Biochemist: The target is the signal recognition particle 19 kDa protein from a Candidatus Bathyarchaeota archaeon: MRSLCKVFTVKLPGKAIVWLVYLDANLPRRLGRKVPKSLAIEAPTLSELTEACKRLKLEFQLREDARYPRIWWGRRGYIIVDKFASKSKLLKTLALEIRRLRNEKAEYGRR

The starting nanobody, numbered sequentially along its chain, is: EVQLVESGGGLVQAGGSLRLSCVASGISEESDTMAWYRQPPGNERDWVATIGSVLIAYADSVKGRFTVSRDNAKNTLYLQMNSLEPEDTATYYCWDFKQRIWGQGTLVTVSS

This is the structural model for those sequences.
Amino acid sequence: MRSLCKVFTVKLPGKAIVWLVYLDANLPRRLGRKVPKSLAIEAPTLSELTEACKRLKLEFQLREDARYPRIWWGRRGYIIVDKFASKSKLLKTLALEIRRLRNEKAEYGRR
Amino acid sequence: EVQLVESGGGLVQAGGSLRLSCVASGISEESDTMAWYRQPPGNERDWVATIGSVLIAYADSVKGRFTVSRDNAKNTLYLQMNSLEPEDTATYYCWDFKQRIWGQGTLVTVSS
Repeated sequence: MRSLCKVFTVKLPGKAIVWLVYLDANLPRRLGRKVPKSLAIEAPTLSELTEACKRLKLEFQLREDARYPRIWWGRRGYIIVDKFASKSKLLKTLALEIRRLRNEKAEYGRR
Repeated sequence: EVQLVESGGGLVQAGGSLRLSCVASGISEESDTMAWYRQPPGNERDWVATIGSVLIAYADSVKGRFTVSRDNAKNTLYLQMNSLEPEDTATYYCWDFKQRIWGQGTLVTVSS
């Protein structure tokens, strides 16, 4: 039987695949990070990623248990989201929205 | 049935301007986010610009020259294209992310 290992990226018409590791500040680019470290997120979660999509009014599908091919032991999961921009701009937009989420939570905690 | 109809394309000299329109008809629900794409001859469809109630974004190759806008009362998406270059020659399509449909496209030819 042929290997059915997941390819690094699957490009869908009108949609993009966003792995959680793409945004992970603790990973080097060779292991999957796809945004500058200055924009990346420390210990990102799928909950944060999906909430960012909701706030940006983007439709998405969640895949919680998938393992990124090069990081079997690492953070799991990806989303399939409307490709509203180039992949690079899309990833940066999602990272920035997660930062906004975290800033809002930090403000609630200072009450 | 929902349809998107692009218009405003044509032949223009380099440095010129055009305004493209995309009219949505047969609407059952308004989409929040729409985009312009273009397909140069013999090439894949490339993203140009996106506009929604929260989002606005431009491809690097058109930033500063193109402006996306819309008139919700008329269900019309616009693309104002200034300082056109021969590399902008393409068929321009609008895309509705909710309806997941393309228009038929409008051809823009920029001569040098």

Structural biologist: Every structure and outcome here comes from computation, not from measurement.

Biochemist: In the nanobody's CDR3, Phe97 rests on target Asp82, Lys83 and Phe84, while Arg100 salt-bridges Asp82 near Lys15. What is the effect of phenylalanine 97 to glycine with arginine 100 to serine?

Structural biologist: Predicted binding suffers badly, and no reliable complex emerges. Removing a packing side chain and a salt bridge together probably costs too much.

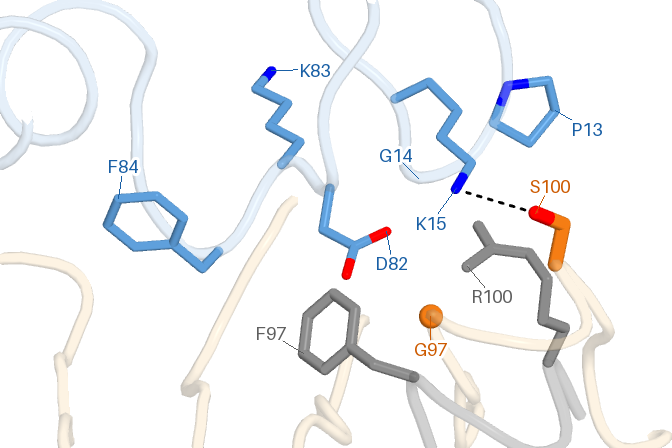
Phenylalanine 97 to glycine and arginine 100 to serine near target Asp82 and Phe84, with old side chains gray, new ones orange and target residues blue. The close-ups each come from a single predicted structure, whose polar contacts are dashed; only those that persist from model to model count as bonds in the text.

Biochemist: In CDR2, Ser53 hydrogen-bonds to target Lys57, and Leu55 lies against target Leu58 and Phe84. True or false: serine 53 to threonine with leucine 55 to valine weakens binding.

Structural biologist: True, the predicted loss is large, and the placement is uncertain. Valine may be too short for that hydrophobic patch.

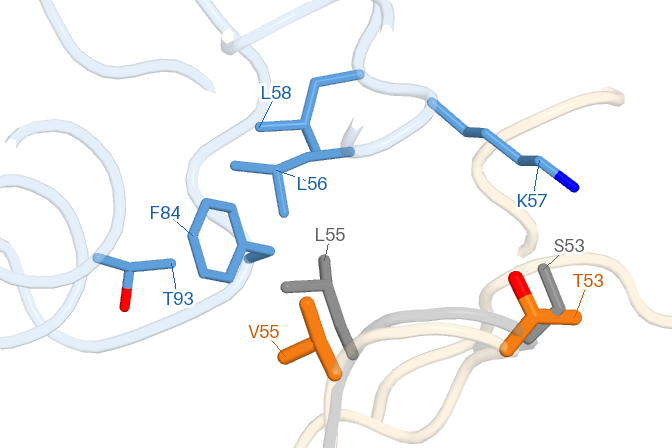
Serine 53 to threonine and leucine 55 to valine near target Lys57, Leu58 and Phe84.

Biochemist: In CDR1, Asp32 leans on target Lys57, which Thr33 just grazes. Any benefit from aspartate 32 to serine with threonine 33 to aspartate?

Structural biologist: None, it's a serious predicted liability, without a dependable pose. Shifting the negative charge may spoil its placement beside the lysine.

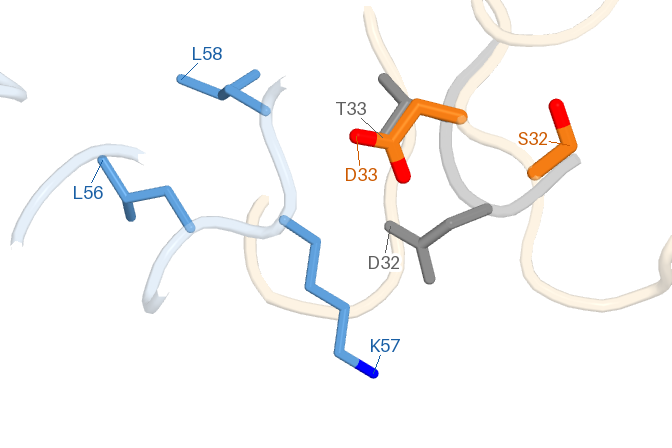
Aspartate 32 to serine and threonine 33 to aspartate near target Lys57.

Biochemist: Would phenylalanine 97 to leucine with arginine 100 to asparagine, the residues meeting target Phe84 and Asp82, strengthen the grip?

Structural biologist: No, the modelled grip is far weaker, with no settled arrangement. Leucine stays hydrophobic, but neutral asparagine cannot form the salt bridge, which may matter.

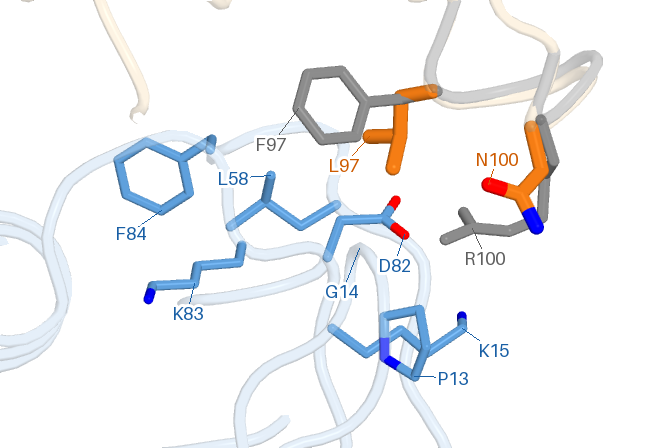
Phenylalanine 97 to leucine and arginine 100 to asparagine near target Asp82 and Phe84.

Biochemist: Val54 contacts target Leu56 and Lys57, next to the nanobody's Leu55. Does valine 54 to leucine with leucine 55 to methionine bind more or less avidly?

Structural biologist: Much less avidly, by prediction, and it docks unconvincingly. Both swaps stay hydrophobic, so shape may matter here.

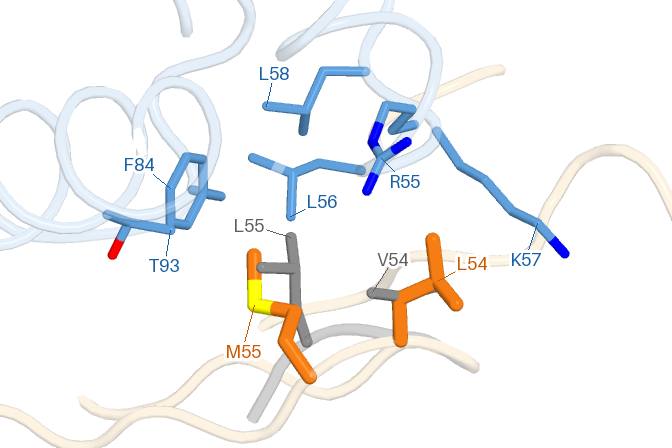
Valine 54 to leucine and leucine 55 to methionine near target Leu56, Leu58 and Phe84.

Biochemist: Characterise serine 53 to glutamate with arginine 100 to lysine, changing the partners of target Lys57 and Asp82.

Structural biologist: Computed binding falls sharply, leaving no trustworthy pose. Both charges look complementary to those partners, so the cause is unclear.

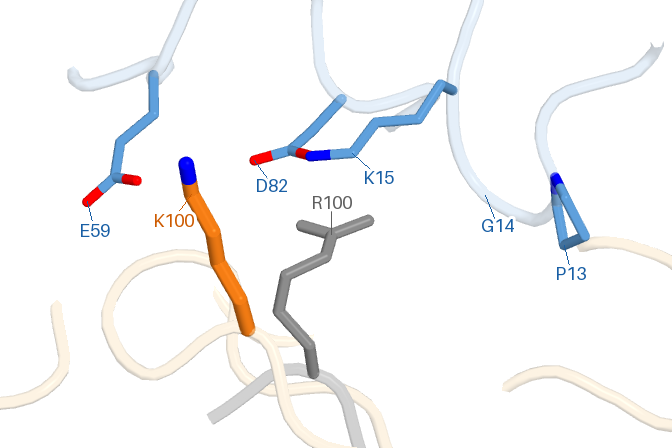
Arginine 100 to lysine near target Lys15, Glu59 and Asp82.

Biochemist: At the same contacts, true or false: serine 53 to glycine with arginine 100 to lysine binds less well than the current lead.

Structural biologist: True, far less well in the prediction, again with uncertain docking. Glycine may loosen the loop. Both variants also alter position 53, so neither isolates lysine.

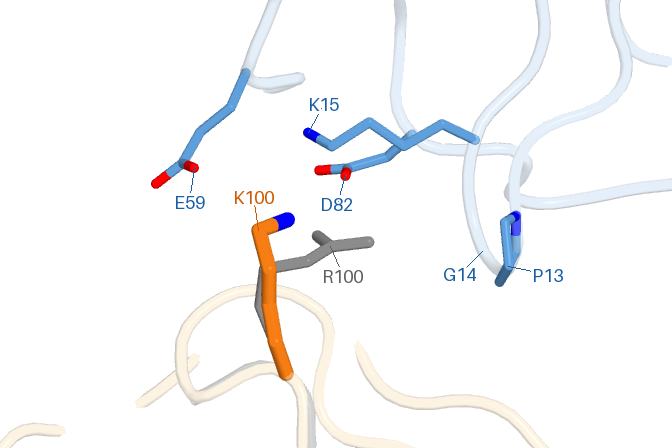
Arginine 100 to lysine near target Lys15 and Asp82.

Biochemist: In CDR2, Ala57 brushes target Ala85, and Ala59 has no regular partner. Any gain from alanine 57 to lysine with alanine 59 to aspartate?

Structural biologist: None, predicted binding drops steeply and no clear complex forms. The new lysine might be repelled by target Lys89.

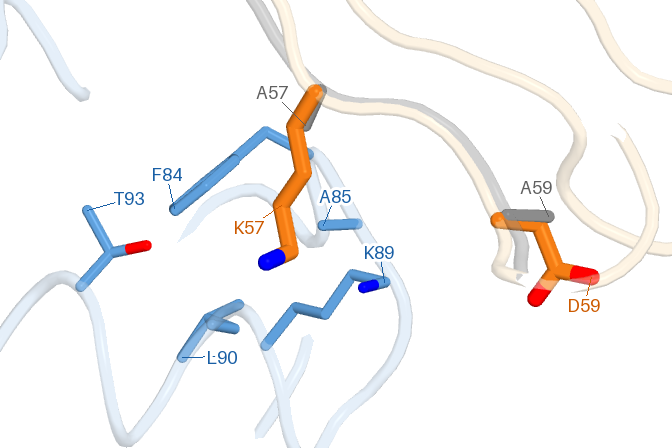
Alanine 57 to lysine and alanine 59 to aspartate near target Phe84, Ala85 and Lys89.

Biochemist: Would valine 54 to aspartate, beside target Leu56, with phenylalanine 97 to tyrosine, beside target Phe84, tighten the grip?

Structural biologist: No, it's expected to loosen greatly, and the pose is unreliable. Both add polarity at packing contacts, where shedding water may be costly.

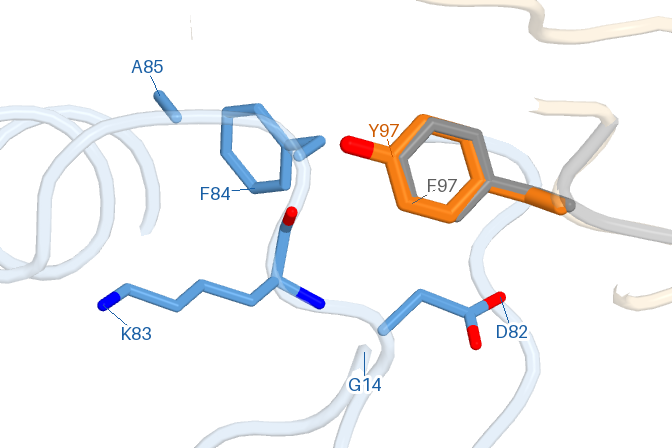
Phenylalanine 97 to tyrosine near target Asp82, Lys83 and Phe84.

Biochemist: In CDR2, Thr50 touches target Phe84 and hydrogen-bonds to its backbone, while Tyr58 skims target Lys89. Is threonine 50 to lysine with tyrosine 58 to proline more or less avid?

Structural biologist: Far less avid in the model, with no credible placement. Lysine removes the hydrogen-bonding hydroxyl, and proline could distort the strand.

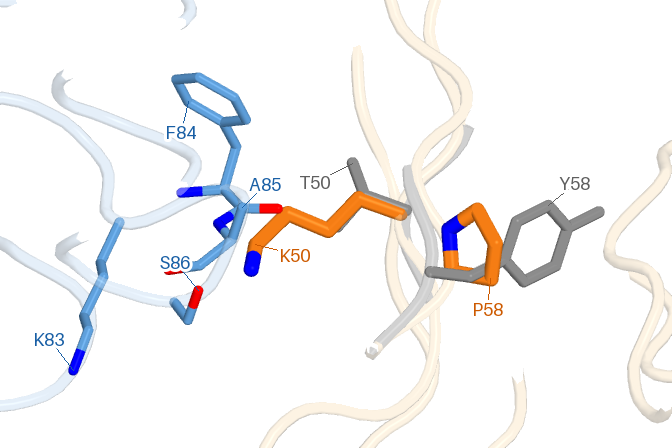
Threonine 50 to lysine and tyrosine 58 to proline near target Phe84 and Ala85.

Biochemist: Beside Phe97, which meets target Phe84, the nanobody's Lys98 grazes target Glu59. What does phenylalanine 97 to leucine with lysine 98 to arginine do?

Structural biologist: Predicted binding suffers heavily, and the docking is doubtful. Charge and hydrophobicity are both conserved, so there is no obvious explanation.

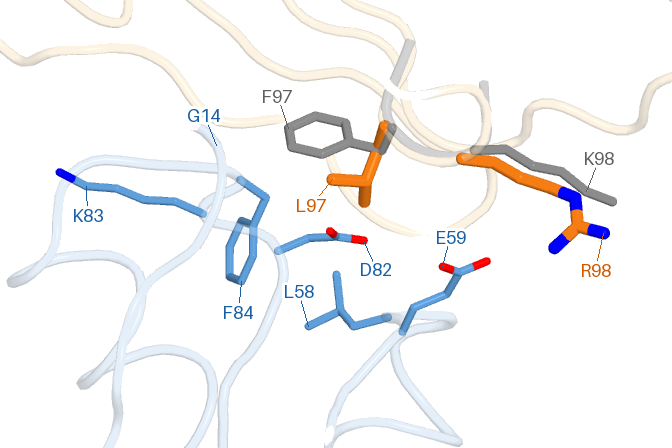
Phenylalanine 97 to leucine and lysine 98 to arginine near target Glu59 and Phe84.

Biochemist: Leu55 sits on target Leu58 and Phe84, while Trp95 in CDR3 has no consistent contact. True or false: leucine 55 to phenylalanine with tryptophan 95 to tyrosine weakens binding.

Structural biologist: False, it's predicted to bind better and becomes the current lead. Phe55 keeps both contacts and adds target Leu56 and Thr93. Tyr95 reaches target Leu12 and Pro13, and Phe97 also meets Pro13, though Val54 leaves target Lys57. Broader hydrophobic packing probably helps, but neither swap can take sole credit.

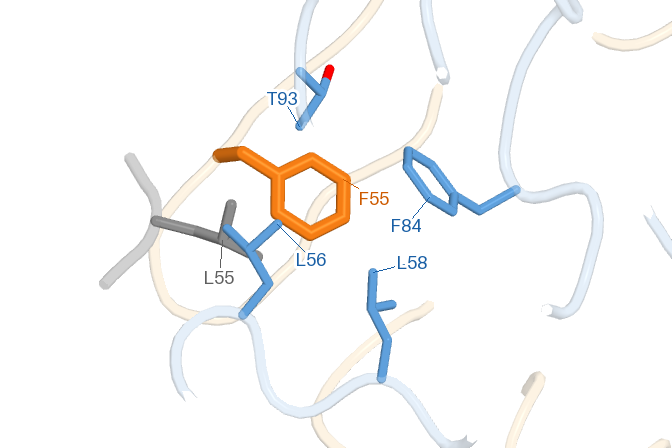
Leucine 55 to phenylalanine near target Leu56, Leu58, Phe84 and Thr93.

Biochemist: Phe97 now touches target Pro13, Asp82 and Phe84, and Arg100 still pairs with Asp82. Any benefit from phenylalanine 97 to valine with arginine 100 to lysine?

Structural biologist: None, it's a major predicted liability, lacking a reliable pose. Trimming both residues may leave too little support in this version of the nanobody.

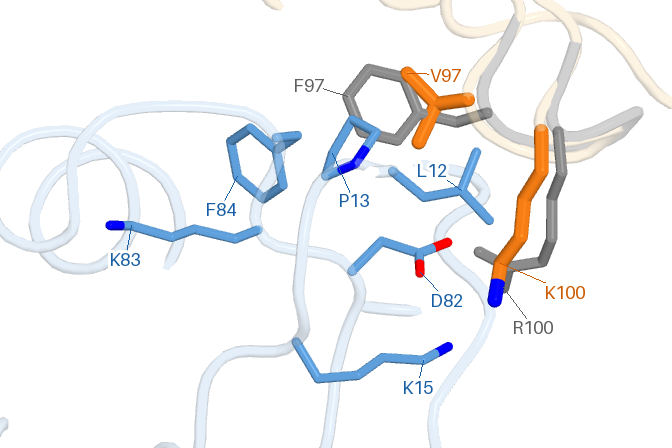
Phenylalanine 97 to valine and arginine 100 to lysine near target Pro13, Asp82 and Phe84.

Biochemist: Would aspartate 32 to glutamine with arginine 100 to phenylalanine, facing target Lys57 and Asp82 respectively, strengthen the grip?

Structural biologist: No, the computed grip weakens drastically, and the placement is unsure. Each swap removes a charge opposite to its partner's, a plausible cause.

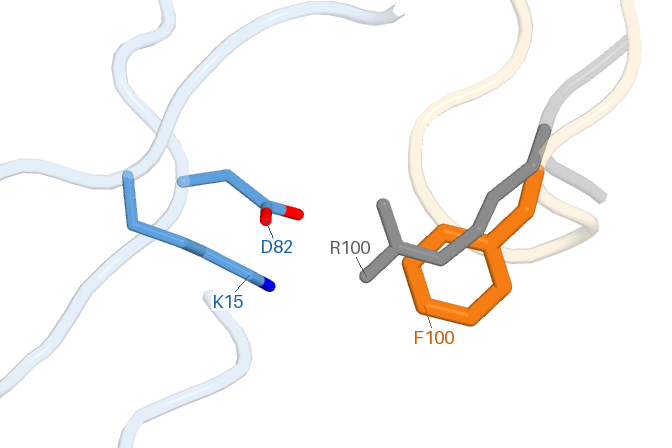
Arginine 100 to phenylalanine near target Lys15 and Asp82.

Biochemist: Asp32 contacts target Lys57, and Tyr95 covers target Leu12 and Pro13. Does aspartate 32 to asparagine with tyrosine 95 to arginine bind more or less avidly?

Structural biologist: Much less avidly, by prediction. Neither new residue holds a lasting contact, and the nanobody's Tyr37, Phe97 and Trp102 all leave target Pro13. Arginine probably suits that nonpolar spot poorly, though losing aspartate's charge may contribute.

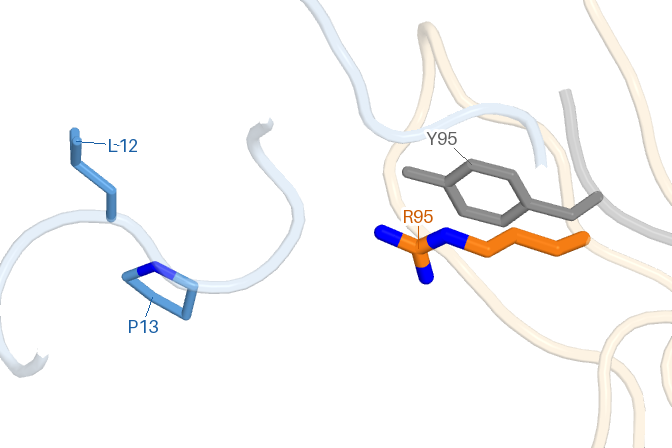
Tyrosine 95 to arginine near target Leu12 and Pro13.

Biochemist: Ala57 hardly reaches target Ala85, and Arg100 bridges to target Asp82. Characterise alanine 57 to leucine with arginine 100 to lysine.

Structural biologist: Predicted binding improves greatly, making this the current lead. Leu57 settles against target Phe84. Lys100, still near target Lys15, salt-bridges both Glu59 and Asp82, and Ser53 hydrogen-bonds to the backbone of target Leu56. Lysine appeared in three poor variants, so leucine's added packing may be the difference, but it isn't tested alone.

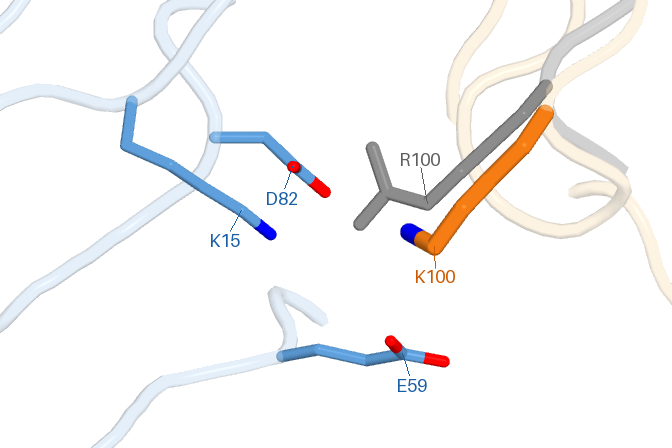
Arginine 100 to lysine near target Lys15, Glu59 and Asp82.

Biochemist: Ser53 has that hydrogen bond and touches target Lys57, while Thr33 skims target Lys57, Leu58 and Phe84. True or false: threonine 33 to isoleucine with serine 53 to valine weakens binding.

Structural biologist: False, it's predicted to bind about as well, so the current lead stays. Ile33 lies against target Leu58, and Val53 keeps the Lys57 contact without the hydrogen bond. A gain and a loss may cancel.

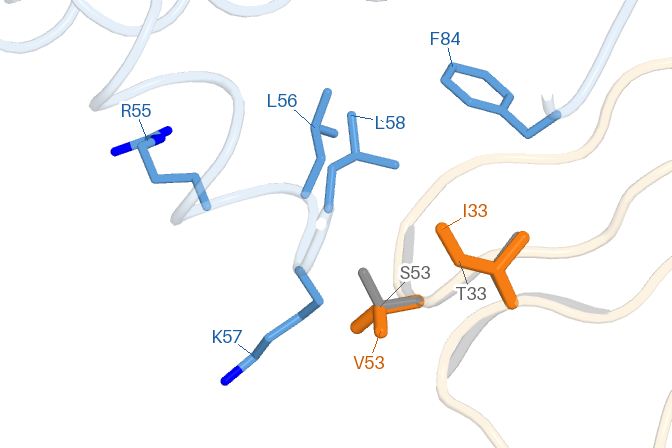
Threonine 33 to isoleucine and serine 53 to valine near target Leu56, Lys57 and Leu58.

Biochemist: Thr33 has those light contacts, and Phe97 spans target Pro13, Asp82, Lys83 and Phe84. Any benefit from threonine 33 to isoleucine with phenylalanine 97 to valine?

Structural biologist: Yes, a predicted benefit, and both swaps are kept. Ile33 only grazes target Leu58 and Phe84, and Val97 keeps just Phe84. Lys100 gains target Gly14 and Lys15, and Val54 regains Lys57, while Ser53 loses its contacts and Tyr37 leaves Pro13. These shifts don't clearly explain the gain. Val97 fared badly before Leu57 and Ile33 were present, so context seems to matter.

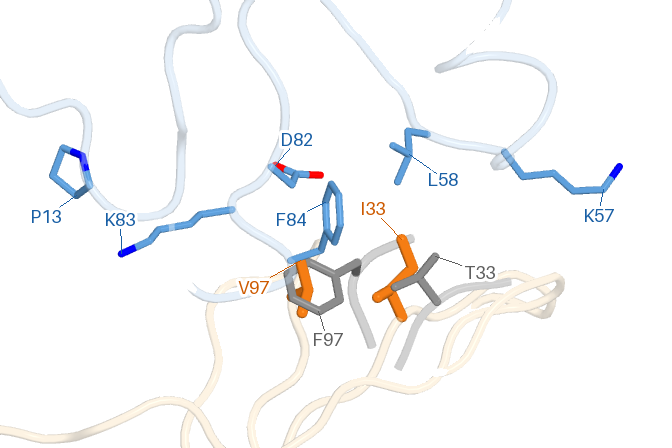
Threonine 33 to isoleucine and phenylalanine 97 to valine near target Leu58 and Phe84.

Biochemist: Which design is best overall?

Structural biologist: That one, with a confidently modelled interface and far better predicted binding than the start. It carries Ile33, Phe55, Leu57, Tyr95, Val97 and Lys100: EVQLVESGGGLVQAGGSLRLSCVASGISEESDIMAWYRQPPGNERDWVATIGSVFILYADSVKGRFTVSRDNAKNTLYLQMNSLEPEDTATYYCYDVKQKIWGQGTLVTVSS

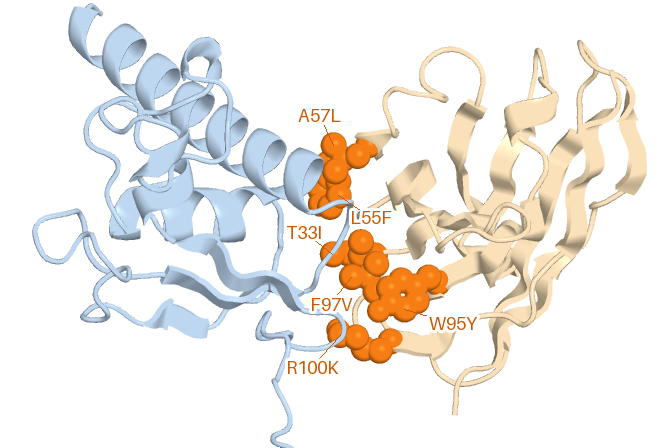
The final complex, target pale blue and nanobody pale orange, with side chains that differ from the start as orange spheres.

Biochemist: What does this target want from a binder?

Structural biologist: The predictions favor hydrophobic side chains around target Phe84, supplied by the nanobody's Phe55, Leu57 and Val97, with Thr50 hydrogen-bonding to its backbone. Val54 and Phe55 cover target Leu56, while Leu57 and framework Trp47 pack against target Lys89. Two salt bridges flank this core: the nanobody's Asp60 to target Lys89, and a positive residue at 100 to target Asp82.

They disfavor variants that put charge at nanobody positions 50, 54, 57 or 95, neutralise 32 or 100, or shorten 55. Every swap came paired, so these preferences are inferences, and a residue that fares poorly in one combination may suit another.